# Fitting a nanobody to a primase C-terminal domain

A surface that mixes exposed hydrocarbon with acids and amides poses two problems. A binder must cover the greasy patches, and it must replace the hydrogen bonds that polar groups lose when water is pushed aside. Here that surface belongs to a DNA primase/nucleoside triphosphatase C-terminal domain-containing protein from Planctomycetota.

Target sequence: MMKVKPFKGFVKSCCLVADNARYPAADLYLTYVNWCINRKVTVYDQFWFLEMLEKQGFTYNARPGKSYFEGITVLPTHRVE

Starting nanobody: QVQLAETGGGLVQPGGARTLSCAASESISTAVLAGWYRQAPGKPRELVAEILQNGYTIYGDSLKGRFTISRDNAANTVNLQMNNLAPEDTALYYCNAIYKRGSFSTSYWGQGTQVTVSS

Structure prediction before any mutation:
């Protein structure tokens, strides 16, 4: 319950939800981590984060070297450099 | 392709201490995130600790105070100091690191090292 509210805040603030969007999974997690640190909220682990995205309806595609999520991307102004 | 090799596992008595070490085939100083996860039989894999490139550390909820993550750039390792070990710490411990690859990042995992705390 309390873990879900910051996660939804991250999606609302940093992401674009669209059927044709996709984003590399590791980079999406790193963006989430940076957002949590800047907001001084608890950072949750990679497996929880992946599971939470799947519960929100985003599709995880595991591929050697570059796994990604479908249905979501990071807004250009929030991408990790 | 980055290789991660965990060492330091084995049998430990309750109350004991142990250091796990993860050697990386690419400079660990350039990993944007590195850490340790563990998986006990019949349980999901859980976070033990993560360390960011800037030194920021993140610990699993049940592990604060007993475990310390550090990065040794000279030895090219990520280390997990475990103190006051108990049977519930028995698990396969995995090293993880995320490296930047141009416009995207890739996550690498080791094969794990077993830590067994006798009851």

Every structure and binding outcome here is computed rather than measured. Numbering runs sequentially along each chain, without an antibody scheme.

The nanobody's CDR1 loop starts out against target Leu30, CDR2 meets target Tyr29, Val33, Ile37 and Val43, and CDR3 reaches a region including target Asp27, Gln46 and Lys66. The framework covers target Asp45 through Phe47. Each variant makes one substitution in the baseline, the best nanobody so far.

1. Would passing over proline in place of Phe104 mean missing a better binder? Result: No, predicted binding declines. In CDR3, the phenylalanine ring rests against target Pro24 and Lys66. Proline removes that ring and constrains the backbone, but the variant has no reliable modelled pose to show which change matters.

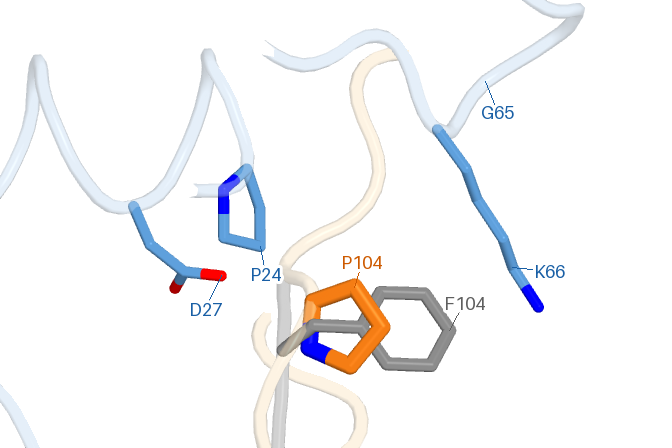
Proline in place of Phe104 near target Pro24, Asp27, Gly65 and Lys66, with the old side chain gray, the new one orange and target residues blue. Dashes in these pictures mark polar contacts in a single prediction; the text goes by what most predictions agree on, which may be fewer bonds.

2. Would glycine in place of Phe104 bind better or worse than the baseline? Result: Worse, by prediction. Glycine leaves no side chain to cover target Pro24 and Lys66, and it may loosen the loop. The pose is again too uncertain to describe new contacts.

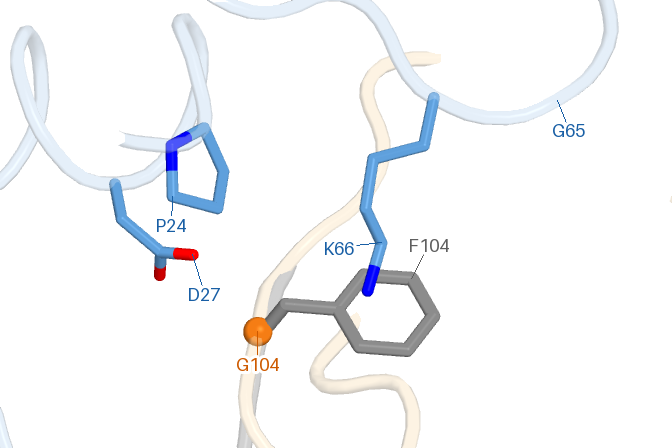
Glycine in place of Phe104, with target Pro24, Asp27, Gly65 and Lys66.

3. Is tyrosine in place of Ser107 worth making? Result: Not for binding, which is expected to stay about the same. This CDR3 serine only grazes target Ala26 and Gln46. Tyrosine lies against both, and the binder's Tyr37 gains packing and a hydrogen bond with that glutamine. The extra contacts bring no clear benefit, so serine stays.

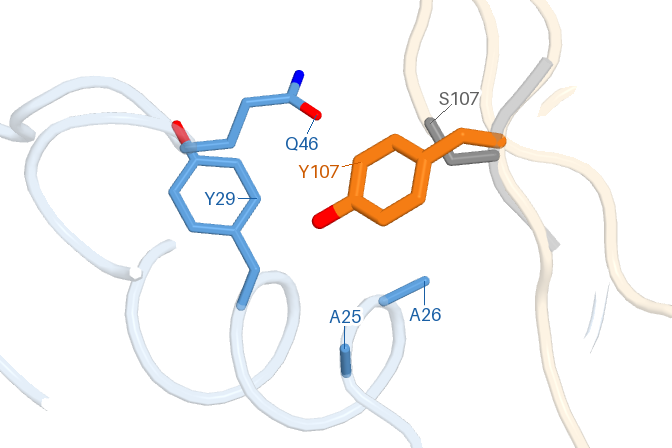
Tyrosine in place of Ser107, with target Ala25, Ala26, Tyr29 and Gln46.

4. Would skipping asparagine in place of Ser107 mean missing a better binder? Result: Yes, it is predicted to bind better. Asparagine turns a glancing contact into a hydrogen bond with target Gln46. Amides can both donate and accept hydrogen bonds, and this one probably reaches a partner that the shorter serine cannot. Asn107 joins the baseline.

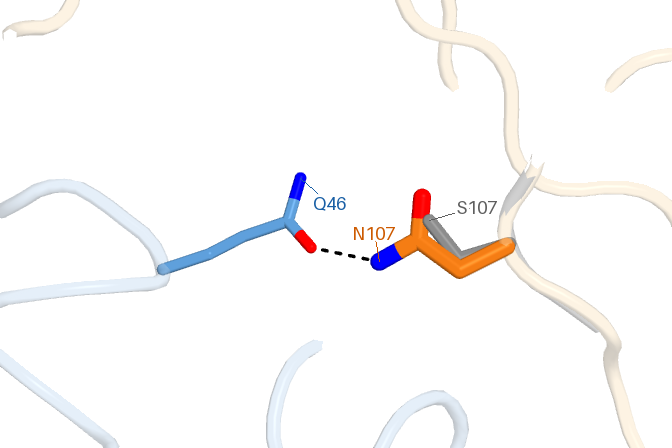
Asparagine in place of Ser107, with target Gln46.

5. With Asn107 present, does proline in place of Phe104 bind better or worse than the baseline? Result: Modelled binding is worse. Proline keeps the contact with target Pro24 but loses target Lys66, and binder Thr106 loses its hydrogen bond to the backbone of target Gly65. New packing between binder Lys100 and target Val80 apparently does not compensate.

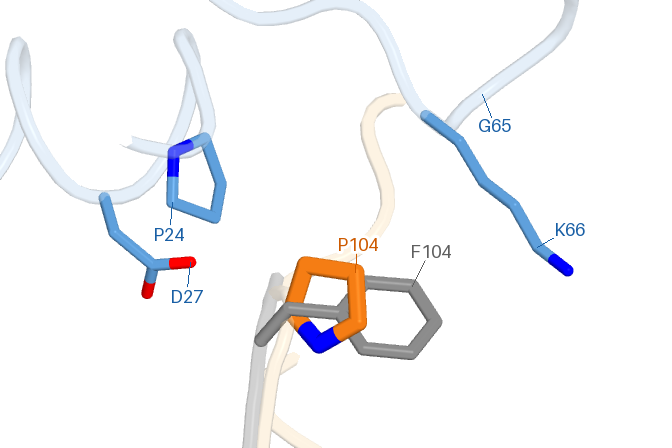
Proline in place of Phe104, with target Pro24, Asp27, Gly65 and Lys66.

6. Is leucine in place of Ser105 worthwhile? Result: Probably not, as binding is predicted to fall sharply. This CDR3 serine hydrogen bonds to target Asp27 through both backbone and side chain. Leucine keeps the backbone bond and presses against target Ala26, Asp27 and Leu30. It likely pays for covering a carboxylate while removing its hydroxyl partner.

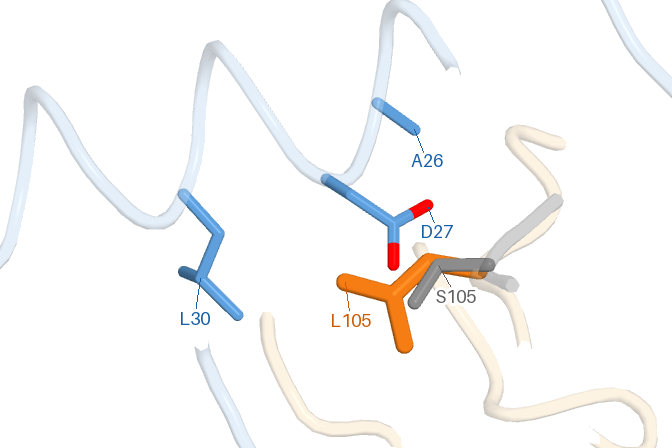
Leucine in place of Ser105, with target Ala26, Asp27 and Leu30.

7. Would leaving out leucine in place of Asn96 cost a better binder? Result: No, computed binding weakens. Asn96, in CDR3, hydrogen bonds to target Gln46, whereas leucine, similar in size but nonpolar, only brushes it. Binder Glu50 gains packing against target Tyr29, but the lost bond seems to matter more.

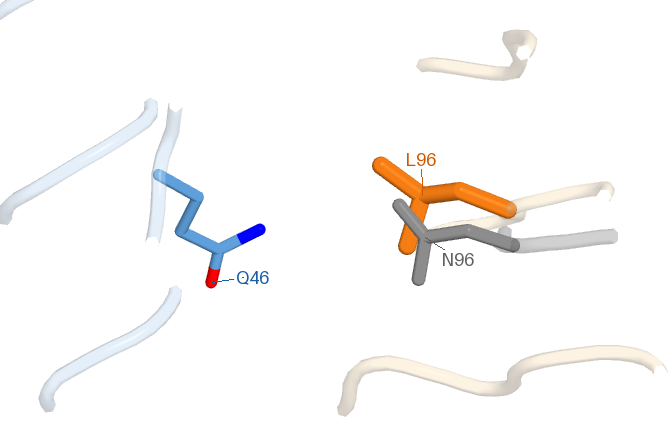
Leucine in place of Asn96, with target Gln46.

8. Would tryptophan in place of Tyr56 bind better or worse than the baseline? Result: It is predicted to bind worse. Either ring at this CDR2 position sits against target Ile37, so the contacts do not explain the decline. The larger indole may fit less comfortably.

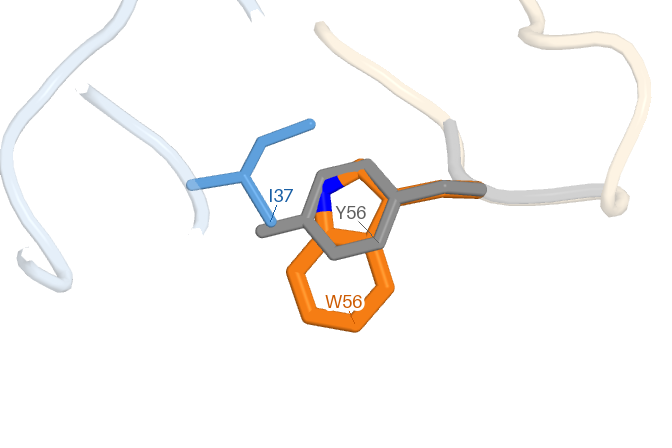
Tryptophan in place of Tyr56, with target Ile37.

9. Is aspartate in place of Phe104 worth making? Result: Probably not, since binding is expected to fall. Aspartate forms a salt bridge with target Lys66 but gives up the packing against that lysine and target Pro24. Water competes for both charges, so the pair may be worth less than the ring's nonpolar contact.

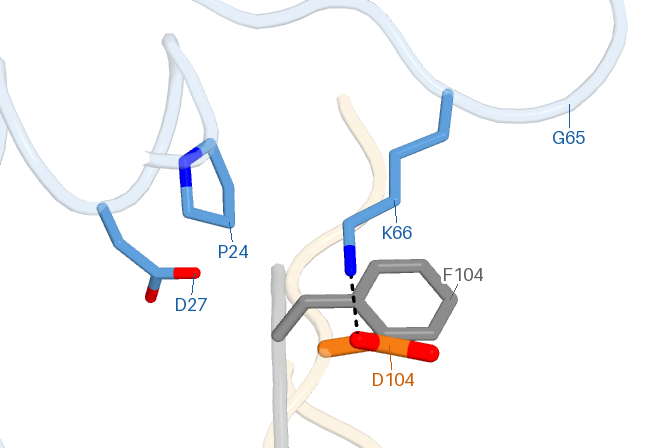
Aspartate in place of Phe104, with target Pro24, Asp27, Gly65 and Lys66.

10. Would setting aside arginine in place of Glu50 mean missing a better binder? Result: No, predicted binding drops steeply. Glu50, in CDR2, hydrogen bonds to target Tyr29. Arginine is longer, reverses the charge and replaces an acceptor with a donor. Any of these could hurt, but the variant cannot be placed with confidence.

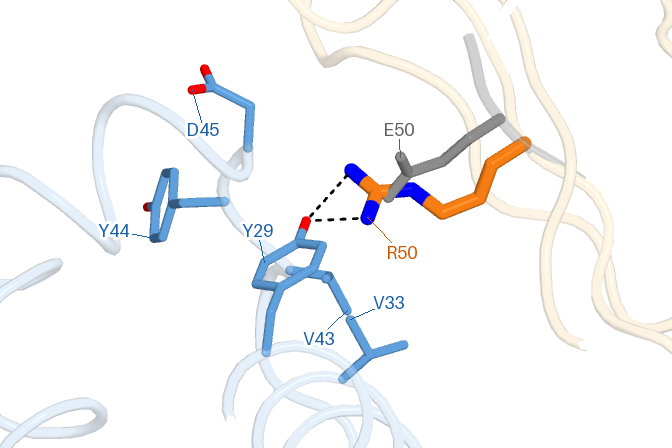
Arginine in place of Glu50, with target Tyr29, Val33, Val43, Tyr44 and Asp45.

11. Does lysine in place of Val32 bind better or worse than the baseline? Result: Better, by prediction. This CDR1 valine leans on target Leu30. Lysine preserves that contact and adds a hydrogen bond to the backbone of target Glu81. A hydrocarbon stem with an amine tip plausibly lets it do both jobs. Lys32 is carried forward alongside Asn107.

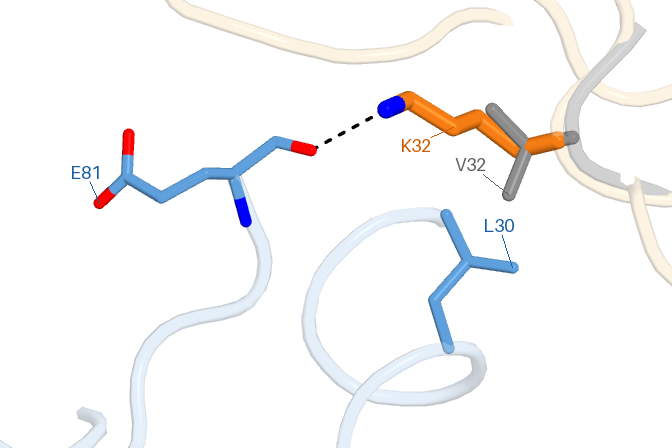
Lysine in place of Val32, with target Leu30 and Glu81.

12. Is leucine in place of Lys32 worthwhile? Result: Probably not, as modelled binding falls. Leucine still meets target Leu30, but target Glu81 loses both the backbone hydrogen bond and its contact with binder Lys100. With valine and leucine both trailing lysine, the polar tip looks like the useful difference.

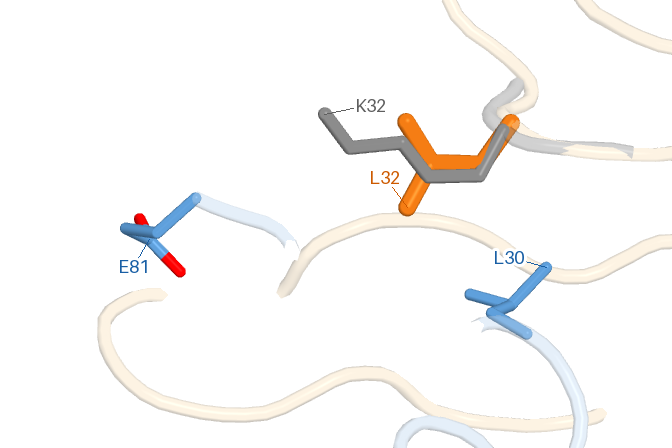
Leucine in place of Lys32, with target Leu30 and Glu81.

13. Would skipping glutamate in place of Leu33 cost a better binder? Result: No, it is predicted to bind far worse. Leu33, in CDR1, makes hydrophobic contact with target Leu30. No dependable pose emerges for the variant, though forcing a charge against this greasy patch is a likely problem.

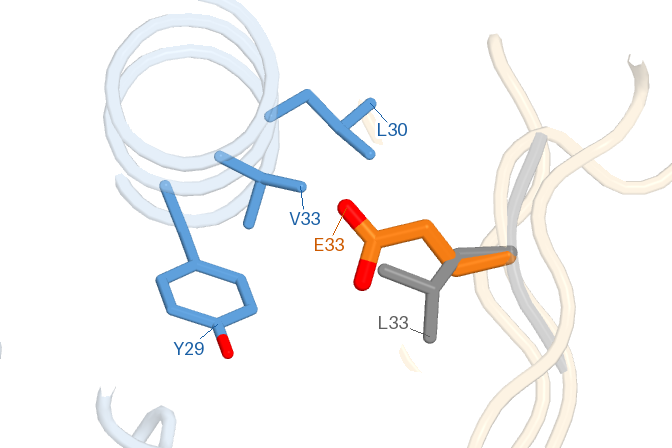
Glutamate in place of Leu33, laid onto the earlier design's pose, with target Tyr29, Leu30 and Val33.

14. Would glycine in place of Ser105 bind better or worse than the baseline? Result: Computed binding is far worse. The backbone bond to target Asp27 survives, but the side-chain bond disappears. Binder Lys100 gains a salt bridge to that aspartate and a hydrogen bond to the backbone of target Val80, without rescuing the variant. Bulky leucine and tiny glycine both fare badly, which points to the missing hydroxyl.

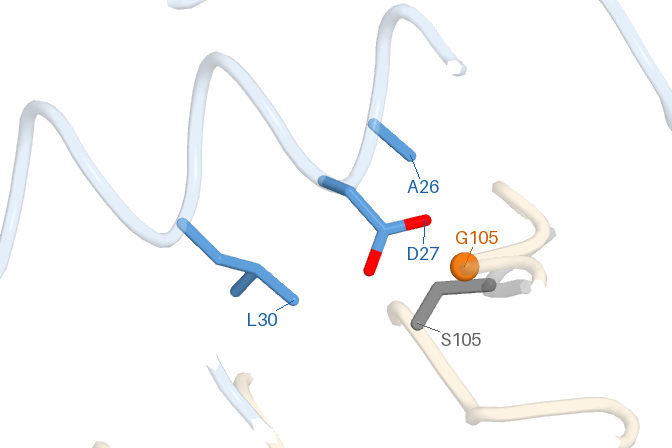
Glycine in place of Ser105, with target Ala26, Asp27 and Leu30.

15. Is arginine in place of Phe104 worth making? Result: Probably not, since weaker binding is predicted. Arginine retains contact with target Pro24 and Lys66 and adds a hydrogen bond to the latter's backbone, so contacts alone do not explain the loss. Its flexibility, or its positive charge beside a lysine, may count against it.

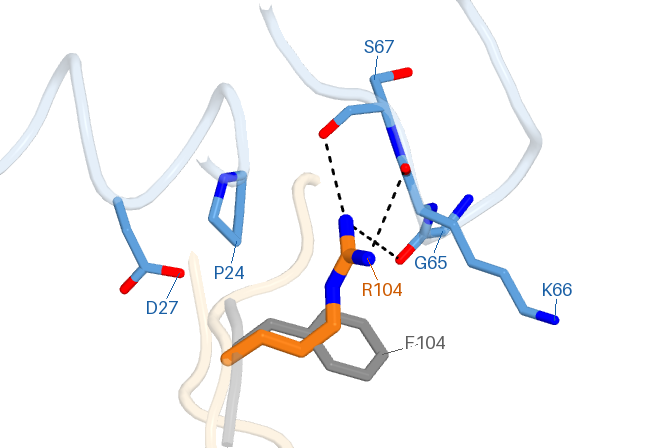
Arginine in place of Phe104, with target Pro24, Asp27, Gly65, Lys66 and Ser67.

16. Would passing over phenylalanine in place of Tyr56 mean missing a better binder? Result: No, predicted binding is about the same. Both rings rest on target Ile37, suggesting that the hydroxyl contributes little. The baseline keeps tyrosine.

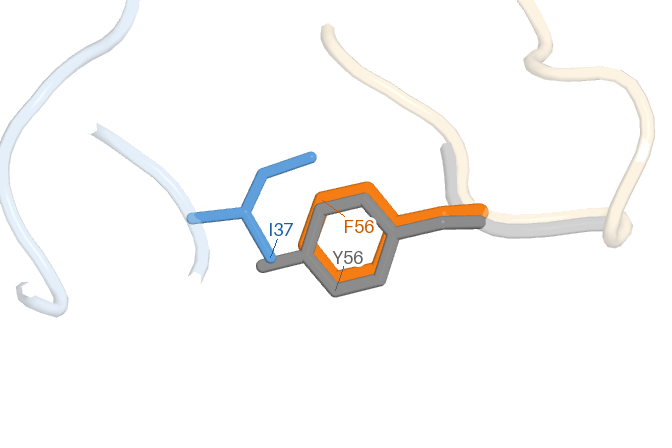
Phenylalanine in place of Tyr56, with target Ile37.

17. Does leucine in place of Ile98 bind better or worse than the baseline? Result: Far worse, by prediction. Both isomers contact target Ala26 and Leu30 from CDR3. Elsewhere, binder Leu33 gains contact with target Tyr29, while binder Tyr37 loses its hydrogen bond to the backbone of target Gln46. Moving the side chain's branch may shift the surrounding interface, though the contacts hardly account for so large a drop.

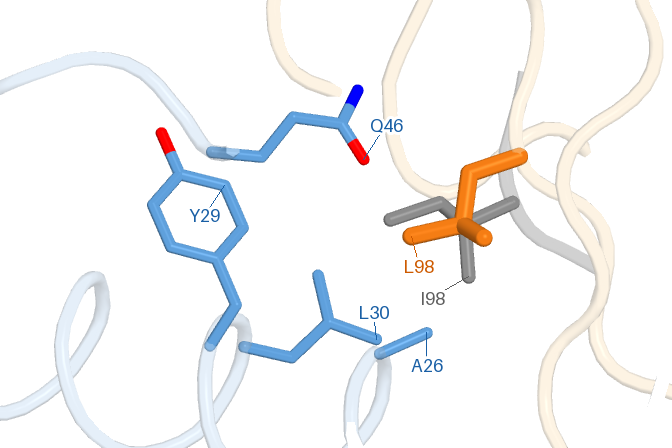
Leucine in place of Ile98, with target Ala26, Tyr29, Leu30 and Gln46.

18. Is serine in place of Ala34 worthwhile? Result: Not for binding, where no real change is expected. Neither residue at this CDR1 position makes lasting contact with the target, so the added hydroxyl presumably has nothing there to engage. Alanine stays.

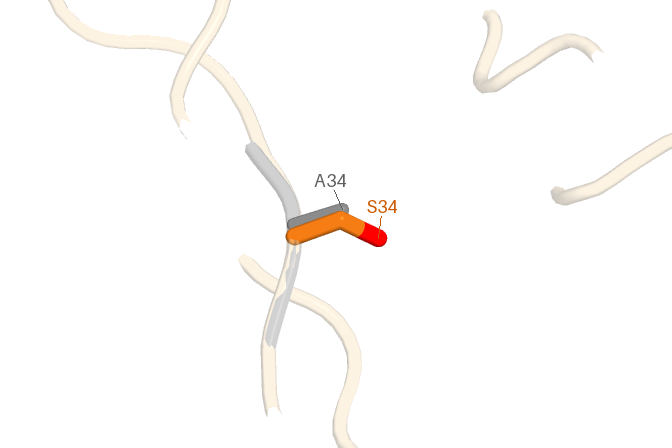
Serine in place of Ala34, with no target residue near enough to draw.

The best design carries lysine in place of Val32 and asparagine in place of Ser107. It is predicted to bind far better than the starting nanobody, with moderate confidence in the modelled interface.

Final nanobody: QVQLAETGGGLVQPGGARTLSCAASESISTAKLAGWYRQAPGKPRELVAEILQNGYTIYGDSLKGRFTISRDNAANTVNLQMNNLAPEDTALYYCNAIYKRGSFSTNYWGQGTQVTVSS

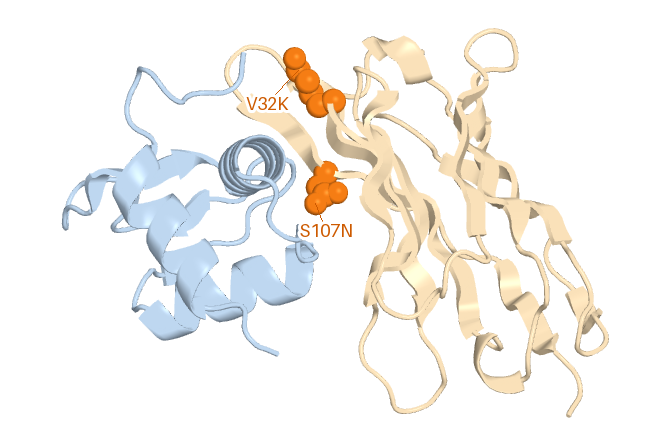
The final complex, with the target pale blue, the binder pale orange and the substituted side chains, Lys32 and Asn107, as orange spheres.

The predictions favor a binder that covers target Leu30 with well-fitted hydrocarbon, supplied by Leu33, Ile98 and probably the stem of Lys32. They also favor phenylalanine at binder position 104, against target Pro24 and Lys66, and tyrosine or phenylalanine at binder position 56, against target Ile37. Framework residues Tyr37, Arg45, Leu47 and Trp109 cover target Asp45 through Phe47, though no variant tests them.

Around this packing, the favored polar pairings are binder Ser105 with target Asp27, binder Glu50 with target Tyr29, binder Asn96 and Asn107 with target Gln46, and binder Lys32 with the backbone of target Glu81. The nanobody changes predicted to cost most are removing the hydroxyl at 105, or placing arginine at 50, glutamate at 33 or leucine at 98. Extra contacts alone are a poor guide: both predicted gains add a hydrogen bond without giving up the position's existing packing or bonds.